The starting design was a 94-residue helical minibinder directed at the bacterial P2-like prophage tail protein X. It sat on the target mainly through its first helix, with support from three others.

Target sequence: MSVIYRTKQGDVLDAIVFKHYAGQTGALEQVLIANRGLAASGAVLPAGIAVTLPDLPKPKSKESVRLW

Starting binder sequence: MSPEIKAYIVANYAAYWILALKKGENPDKALRELIREGSPERLKRNRELTKEVLNSDDDSPLFLSFLNILSKMGYKSKKEAREILKRIYKILSD

In silico complex, binder last:
Amino acid sequence: MSVIYRTKQGDVLDAIVFKHYAGQTGALEQVLIANRGLAASGAVLPAGIAVTLPDLPKPKSKESVRLW
Amino acid sequence: MSPEIKAYIVANYAAYWILALKKGENPDKALRELIREGSPERLKRNRELTKEVLNSDDDSPLFLSFLNILSKMGYKSKKEAREILKRIYKILSD
């Protein structure tokens, strides 16, 4: 289920995304794709922006790495 | 990945550094602590993206996008932007 986060003055989007997705690689790019125009607000965000945090597919893992 | 998204991702690392500096904190330490919380894959990806911006020409869409974002944080010159890029890349490469 997707979540909407409302920014606070001085938020950095990478920090919001890192916390929400537990550091999943590629999450910031996916959030930017889901929030067209967000990058134009700058790297340091003003308060009151509604950021959609979409559900992302879990990262693929190598099943062959598993040792029985 | 578009140049605009690449520039934005790298500018977020610059933002961590710049915000710490503005608060009177040690900006290098702040960025190193952030890196420790991430995975090796995240570190490598961000190091590679930072290197791409650092190696880009001054008139490239990639560098110009990065410079535009930094200008909103008070760093308007190409020289300043390049100095910040070099510092961030060094920290990511440590």

On helix 1, binder Y8 lay among target L13, L32, A39, G42 and A43, while N12 and Y16 hydrogen-bonded around target D14. On helix 3, binder R42 and R45 formed salt bridges with target D14 and E29, respectively. Helix 4 met target A40, A43 and V44. All structures and outcomes described here were computed, not measured.

The first design, I18Y/L34Y/R45S, was predicted to weaken binding. Binder Y34 gained a hydrogen bond to target D14 and contact with F18, while Y18 only grazed target V44. The short serine gave up the salt bridge to target E29, a possible cost, although no mutation was isolated. The starting sequence remained the working design.

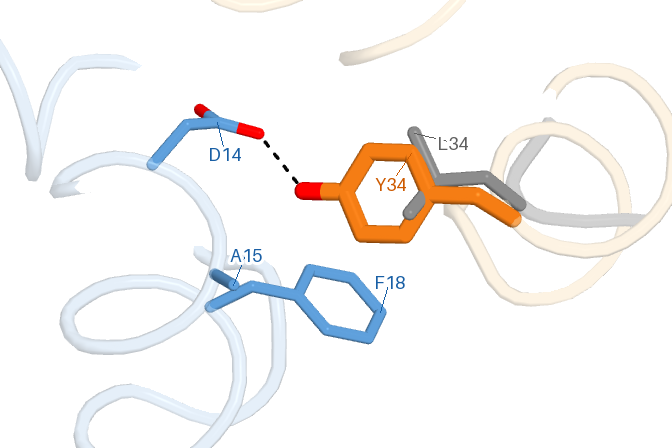
L34Y is shown with target D14, A15 and F18, with the old side chain gray, the new one orange and target residues blue. Here and below, any dashes link polar atoms that lie close in one sampled model; a bond that most other predictions lack is treated as absent in the text.

The Y8A variant, set against the working design, was a far weaker predicted binder and could not be placed reliably. The tyrosine had touched five target residues and hydrogen-bonded to the backbone of target G42. A methyl group presumably left this largely nonpolar site unfilled.

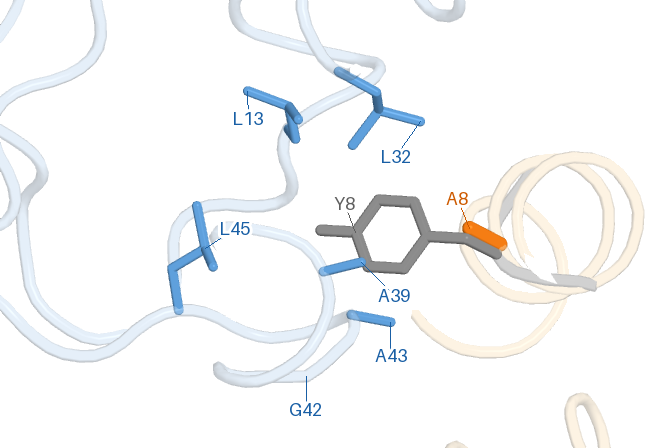
Y8A is laid onto the earlier pose, with target L13, L32, A39, G42, A43 and L45.

Against the target, S39Y/E41L/M73I made for a worse binder in the model. Binder Y39 reached target F18 and L41 brushed it, but the shorter, branched I73 lost methionine's contacts with target A43 and V44. The pose shifted and binder Y8 lost its bond to target G42, probably outweighing the gains.

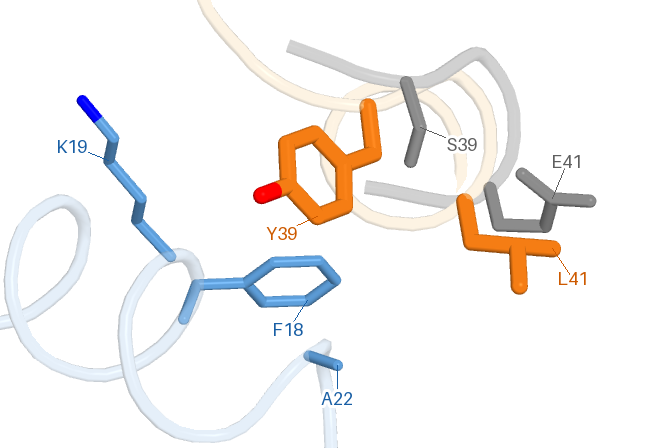
S39Y and E41L are shown near target F18, K19 and A22, with the old binder laid onto the new pose.

The binder carrying Y16T/N46R was predicted to underperform the working design by a wide margin. Binder R46 added a salt bridge to target D14, but threonine only skimmed target V12, forfeiting tyrosine's packing and its hydrogen bonds to D14 and the A15 backbone. The new charge pair apparently could not replace them.

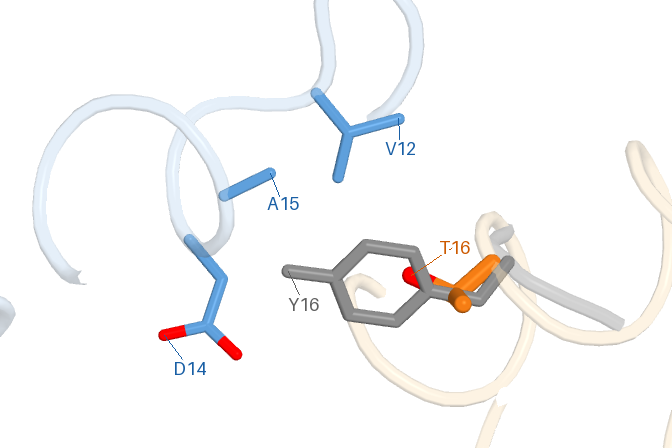
Y16T is shown with target V12, D14 and A15.

A15Q/Y16S/R42Y was expected to weaken binding greatly, and no dependable pose emerged. It removed the ring of binder Y16 and the charge of R42, both partners of target D14, and enlarged an alanine that had rested against target V12. Any of these could have contributed.

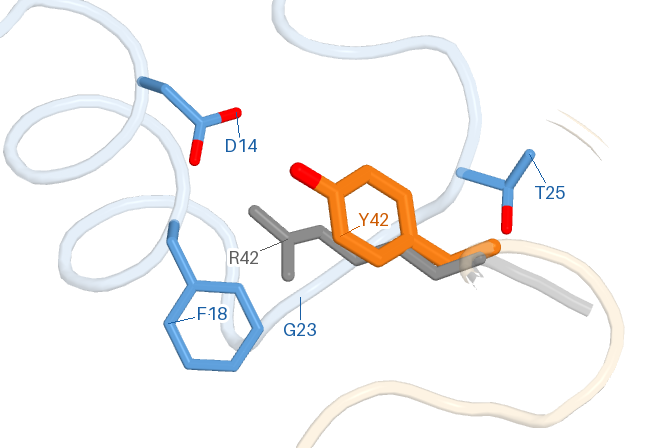
R42Y is laid onto the earlier pose, with target D14, F18, G23 and T25.

The I5G variant was a far weaker predicted binder than the working design, with an uncertain placement. Isoleucine had lain against target E29. Glycine removed that contact and may also have loosened helix 1, since it favors helices poorly.

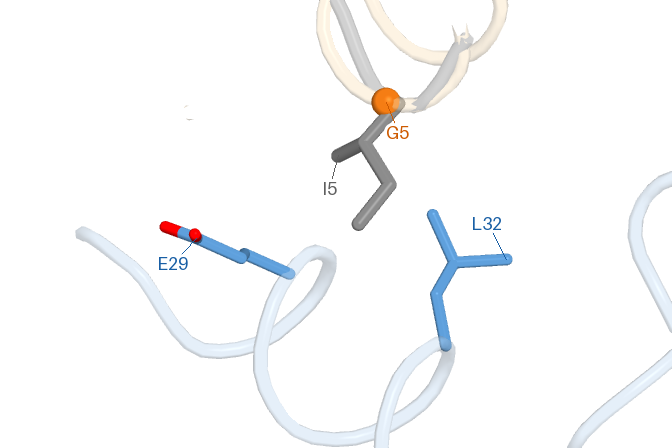
I5G is laid onto the earlier pose, with target E29 and L32.

L34Y/N46R/L70M made for a better predicted binder and became the working design. Binder R46 formed a salt bridge with target D14, where asparagine had made no lasting contact, while Y34 and M70 did not steadily engage the target. Binder A15 gained contact with target A43, and R45 lost its bridge to target E29. A second positive charge at D14, with binder Y16 still present, was a plausible but unisolated cause.

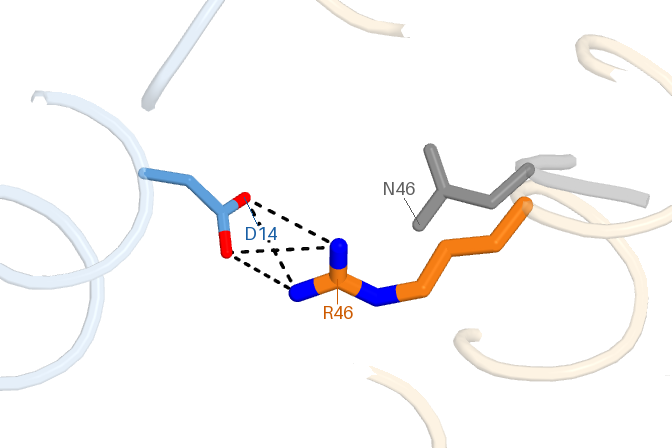
N46R is shown with target D14.

The design carrying Y13D/R45S/R46K was computed to outperform the working design and replaced it. Lysine kept the salt bridge to target D14, serine dropped arginine's contact with target L67, and binder D13 put a normally unfavorable like charge near D14. Meanwhile, binder Y34 gained hydrogen bonds to the target D14 side chain and the D14 and A15 backbone, and binder Y16 withdrew from D14 and V12. This exchange of tyrosines may have explained the gain.

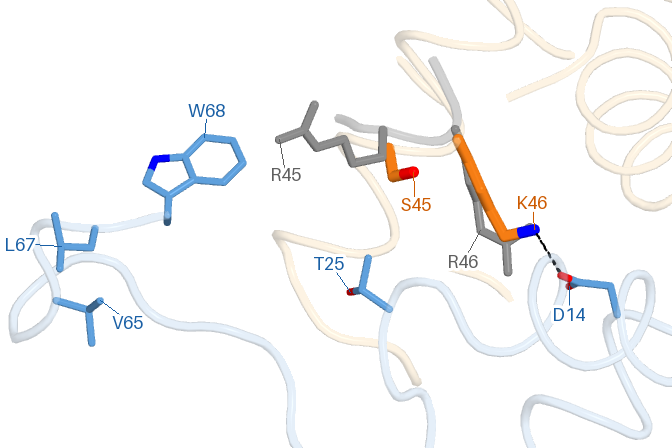
R45S and R46K are shown with target D14, T25, V65, L67 and W68.

Y16F/L19A was predicted to weaken binding sharply. Phenylalanine, like the tyrosine before it, only grazed target V12, whereas alanine lost leucine's hydrophobic contact with target V44. The shortening of binder L19 therefore seemed the likelier cause.

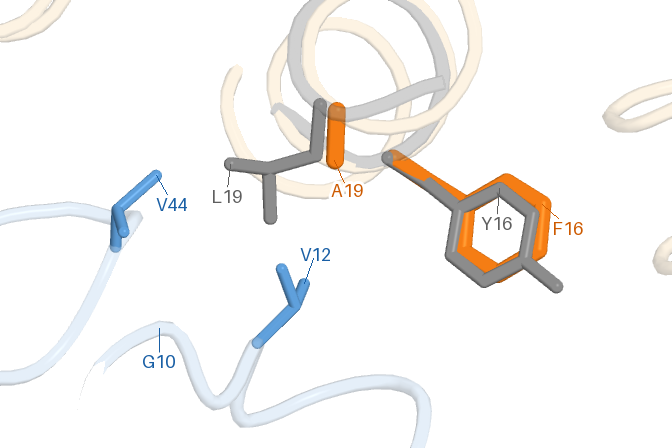
L19A and Y16F are shown with target G10, V12 and V44.

The Y16T variant, set against the working design, was a stronger predicted binder and was carried forward. Both side chains made only glancing contact with target V12, and binder Y34 and R42 lost contacts with target F18 and G23, respectively, so the contacts did not explain the gain. The contrast with Y16T/N46R suggested that the ring at position 16 had become dispensable once Y34 supplied the hydrogen bonds.

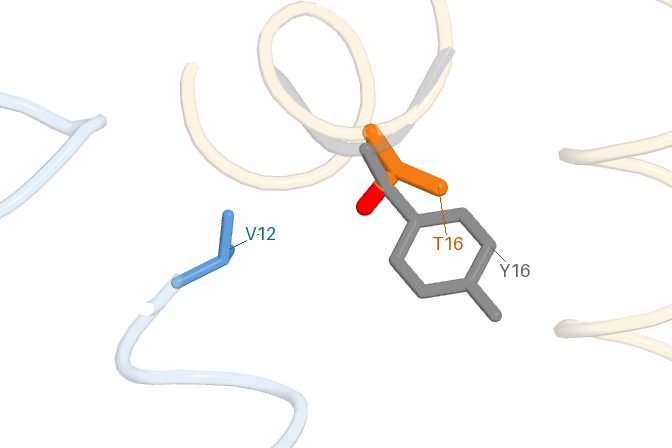
Y16T is shown with target V12.

Against the target, A11F/K72I made for a much worse binder in the model, with no trustworthy pose. Binder A11 had sat just beside target A43, perhaps leaving no room for a ring. Isoleucine also lacked the amine with which K72 had hydrogen-bonded to the target A40 backbone.

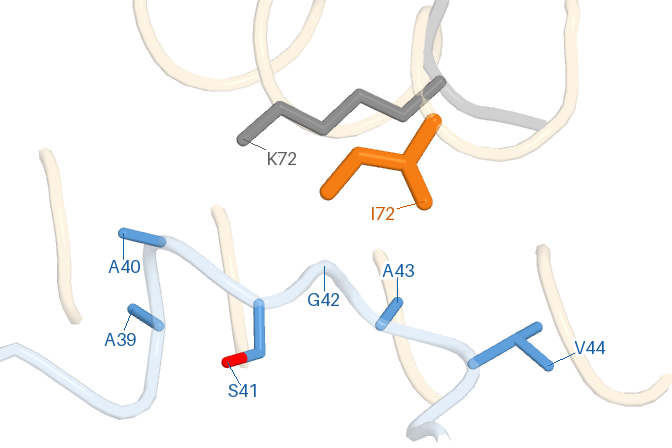
K72I is laid onto the earlier pose, with target A39, A40, S41, G42, A43 and V44.

The binder carrying R42K was predicted to fall far short of the working design. Lysine preserved the salt bridge to target D14 but lost the contact with F18. Charge alone was apparently insufficient, perhaps because arginine's flat guanidinium group can also lie against an aromatic ring.

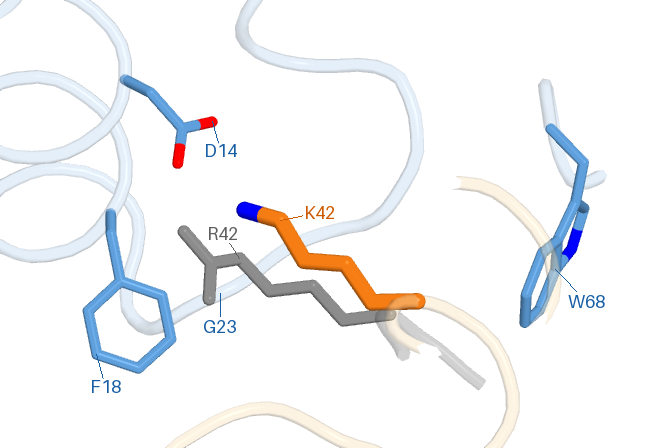
R42K is shown with target D14, F18, G23 and W68.

E37L/I69L was expected to strengthen binding and gave the next working design. Binder position 37 still touched target F18, now with a hydrophobic side chain probably better suited to the ring than a carboxylate. On helix 4, L69 met target G42 where isoleucine had met A43. Their contributions were not separated.

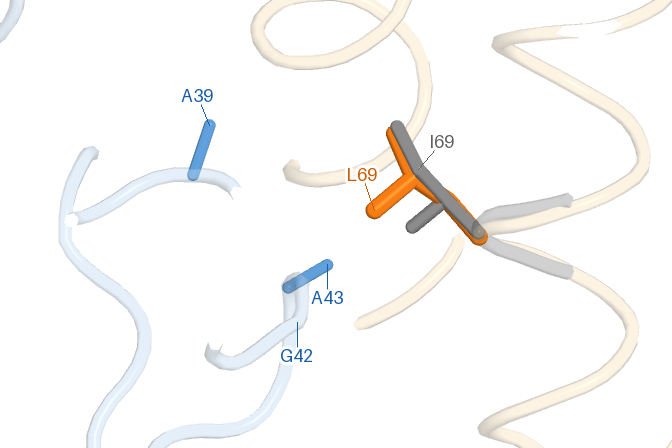
I69L is shown with target A39, G42 and A43.

The A11L variant was a far weaker predicted binder than the working design and had no reliable placement. Alanine had only lightly touched target A43. Together with A11F/K72I, this suggested that bulk here kept helix 1 from settling against the target loop.

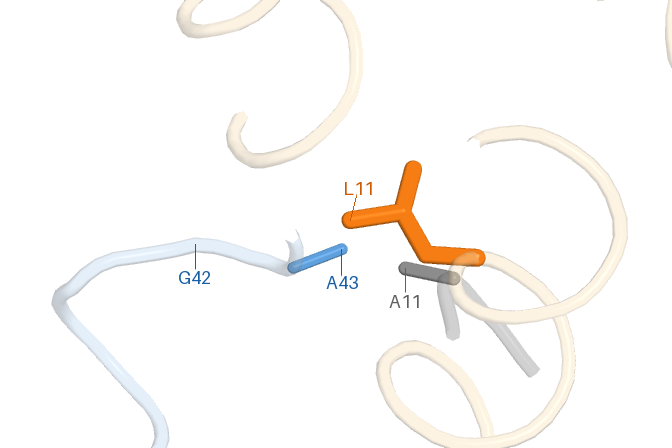
A11L is shown with target G42 and A43.

I9G/G38H/R42N made for a worse predicted binder. Glycine relinquished most of isoleucine's contact with target L28, while binder H38 gained contact with F18. Binder N42 hydrogen-bonded to target T25 and the G23 backbone, but lost arginine's D14 salt bridge and F18 contact. The new interactions seemed to compensate only partly.

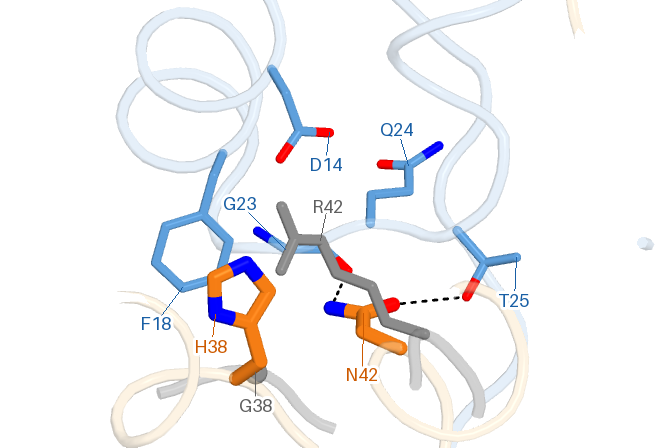
R42N and G38H are shown with target D14, F18, G23, Q24 and T25.

The design carrying Y34K/L37E/L69I was computed to underperform the working design substantially. Binder K34 formed a salt bridge with target D14 but lost tyrosine's hydrogen bonds to the D14 and A15 backbone. The other mutations undid E37L/I69L, returning glutamate to target F18 and isoleucine to A43, and binder I5 lost contact with target E29. Both the lost bonds and the reversions probably contributed.

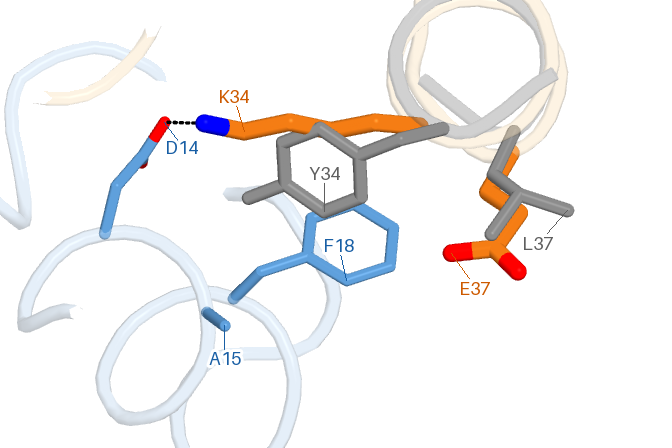
Y34K and L37E are shown with target D14, A15 and F18.

The best design overall was the one reached with E37L/I69L. It carried Y13D, Y16T, L34Y, E37L, R45S, N46K, I69L and L70M relative to the start, had a confidently modelled interface and was predicted to bind far better.

Final binder sequence: MSPEIKAYIVANDAATWILALKKGENPDKALREYIRLGSPERLKSKRELTKEVLNSDDDSPLFLSFLNLMSKMGYKSKKEAREILKRIYKILSD

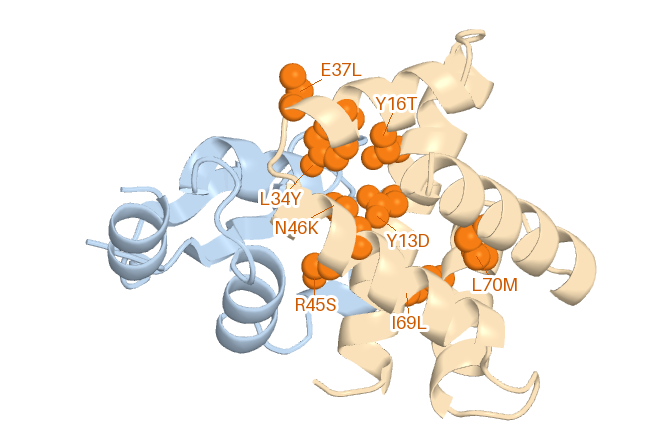
The final complex is shown with the target pale blue, the binder pale orange and side chains that differ from the start as orange spheres.

Overall, the predictions favored a close-fitting helix 1, with tyrosine at binder position 8 in the site around target L13, L32 and G42, and a small residue at position 11. The best design also kept hydrophobic binder I5, I9, L19 and M73 against target E29/L32, L28, V44 and A43/V44, respectively, with L69 at target G42 and K72 bonding to the A40 backbone. Target D14 was the polar center, best served by binder N12, R42, a positive residue at position 46 and a tyrosine reaching the D14/A15 backbone, ultimately Y34. Target F18 was best matched by binder R42 and L37, whereas the salt bridge to target E29 appeared dispensable. The predictions disfavored truncating binder I5 or Y8, enlarging A11, replacing R42 even with lysine, and trading the tyrosine's backbone hydrogen bonds for another charge pair.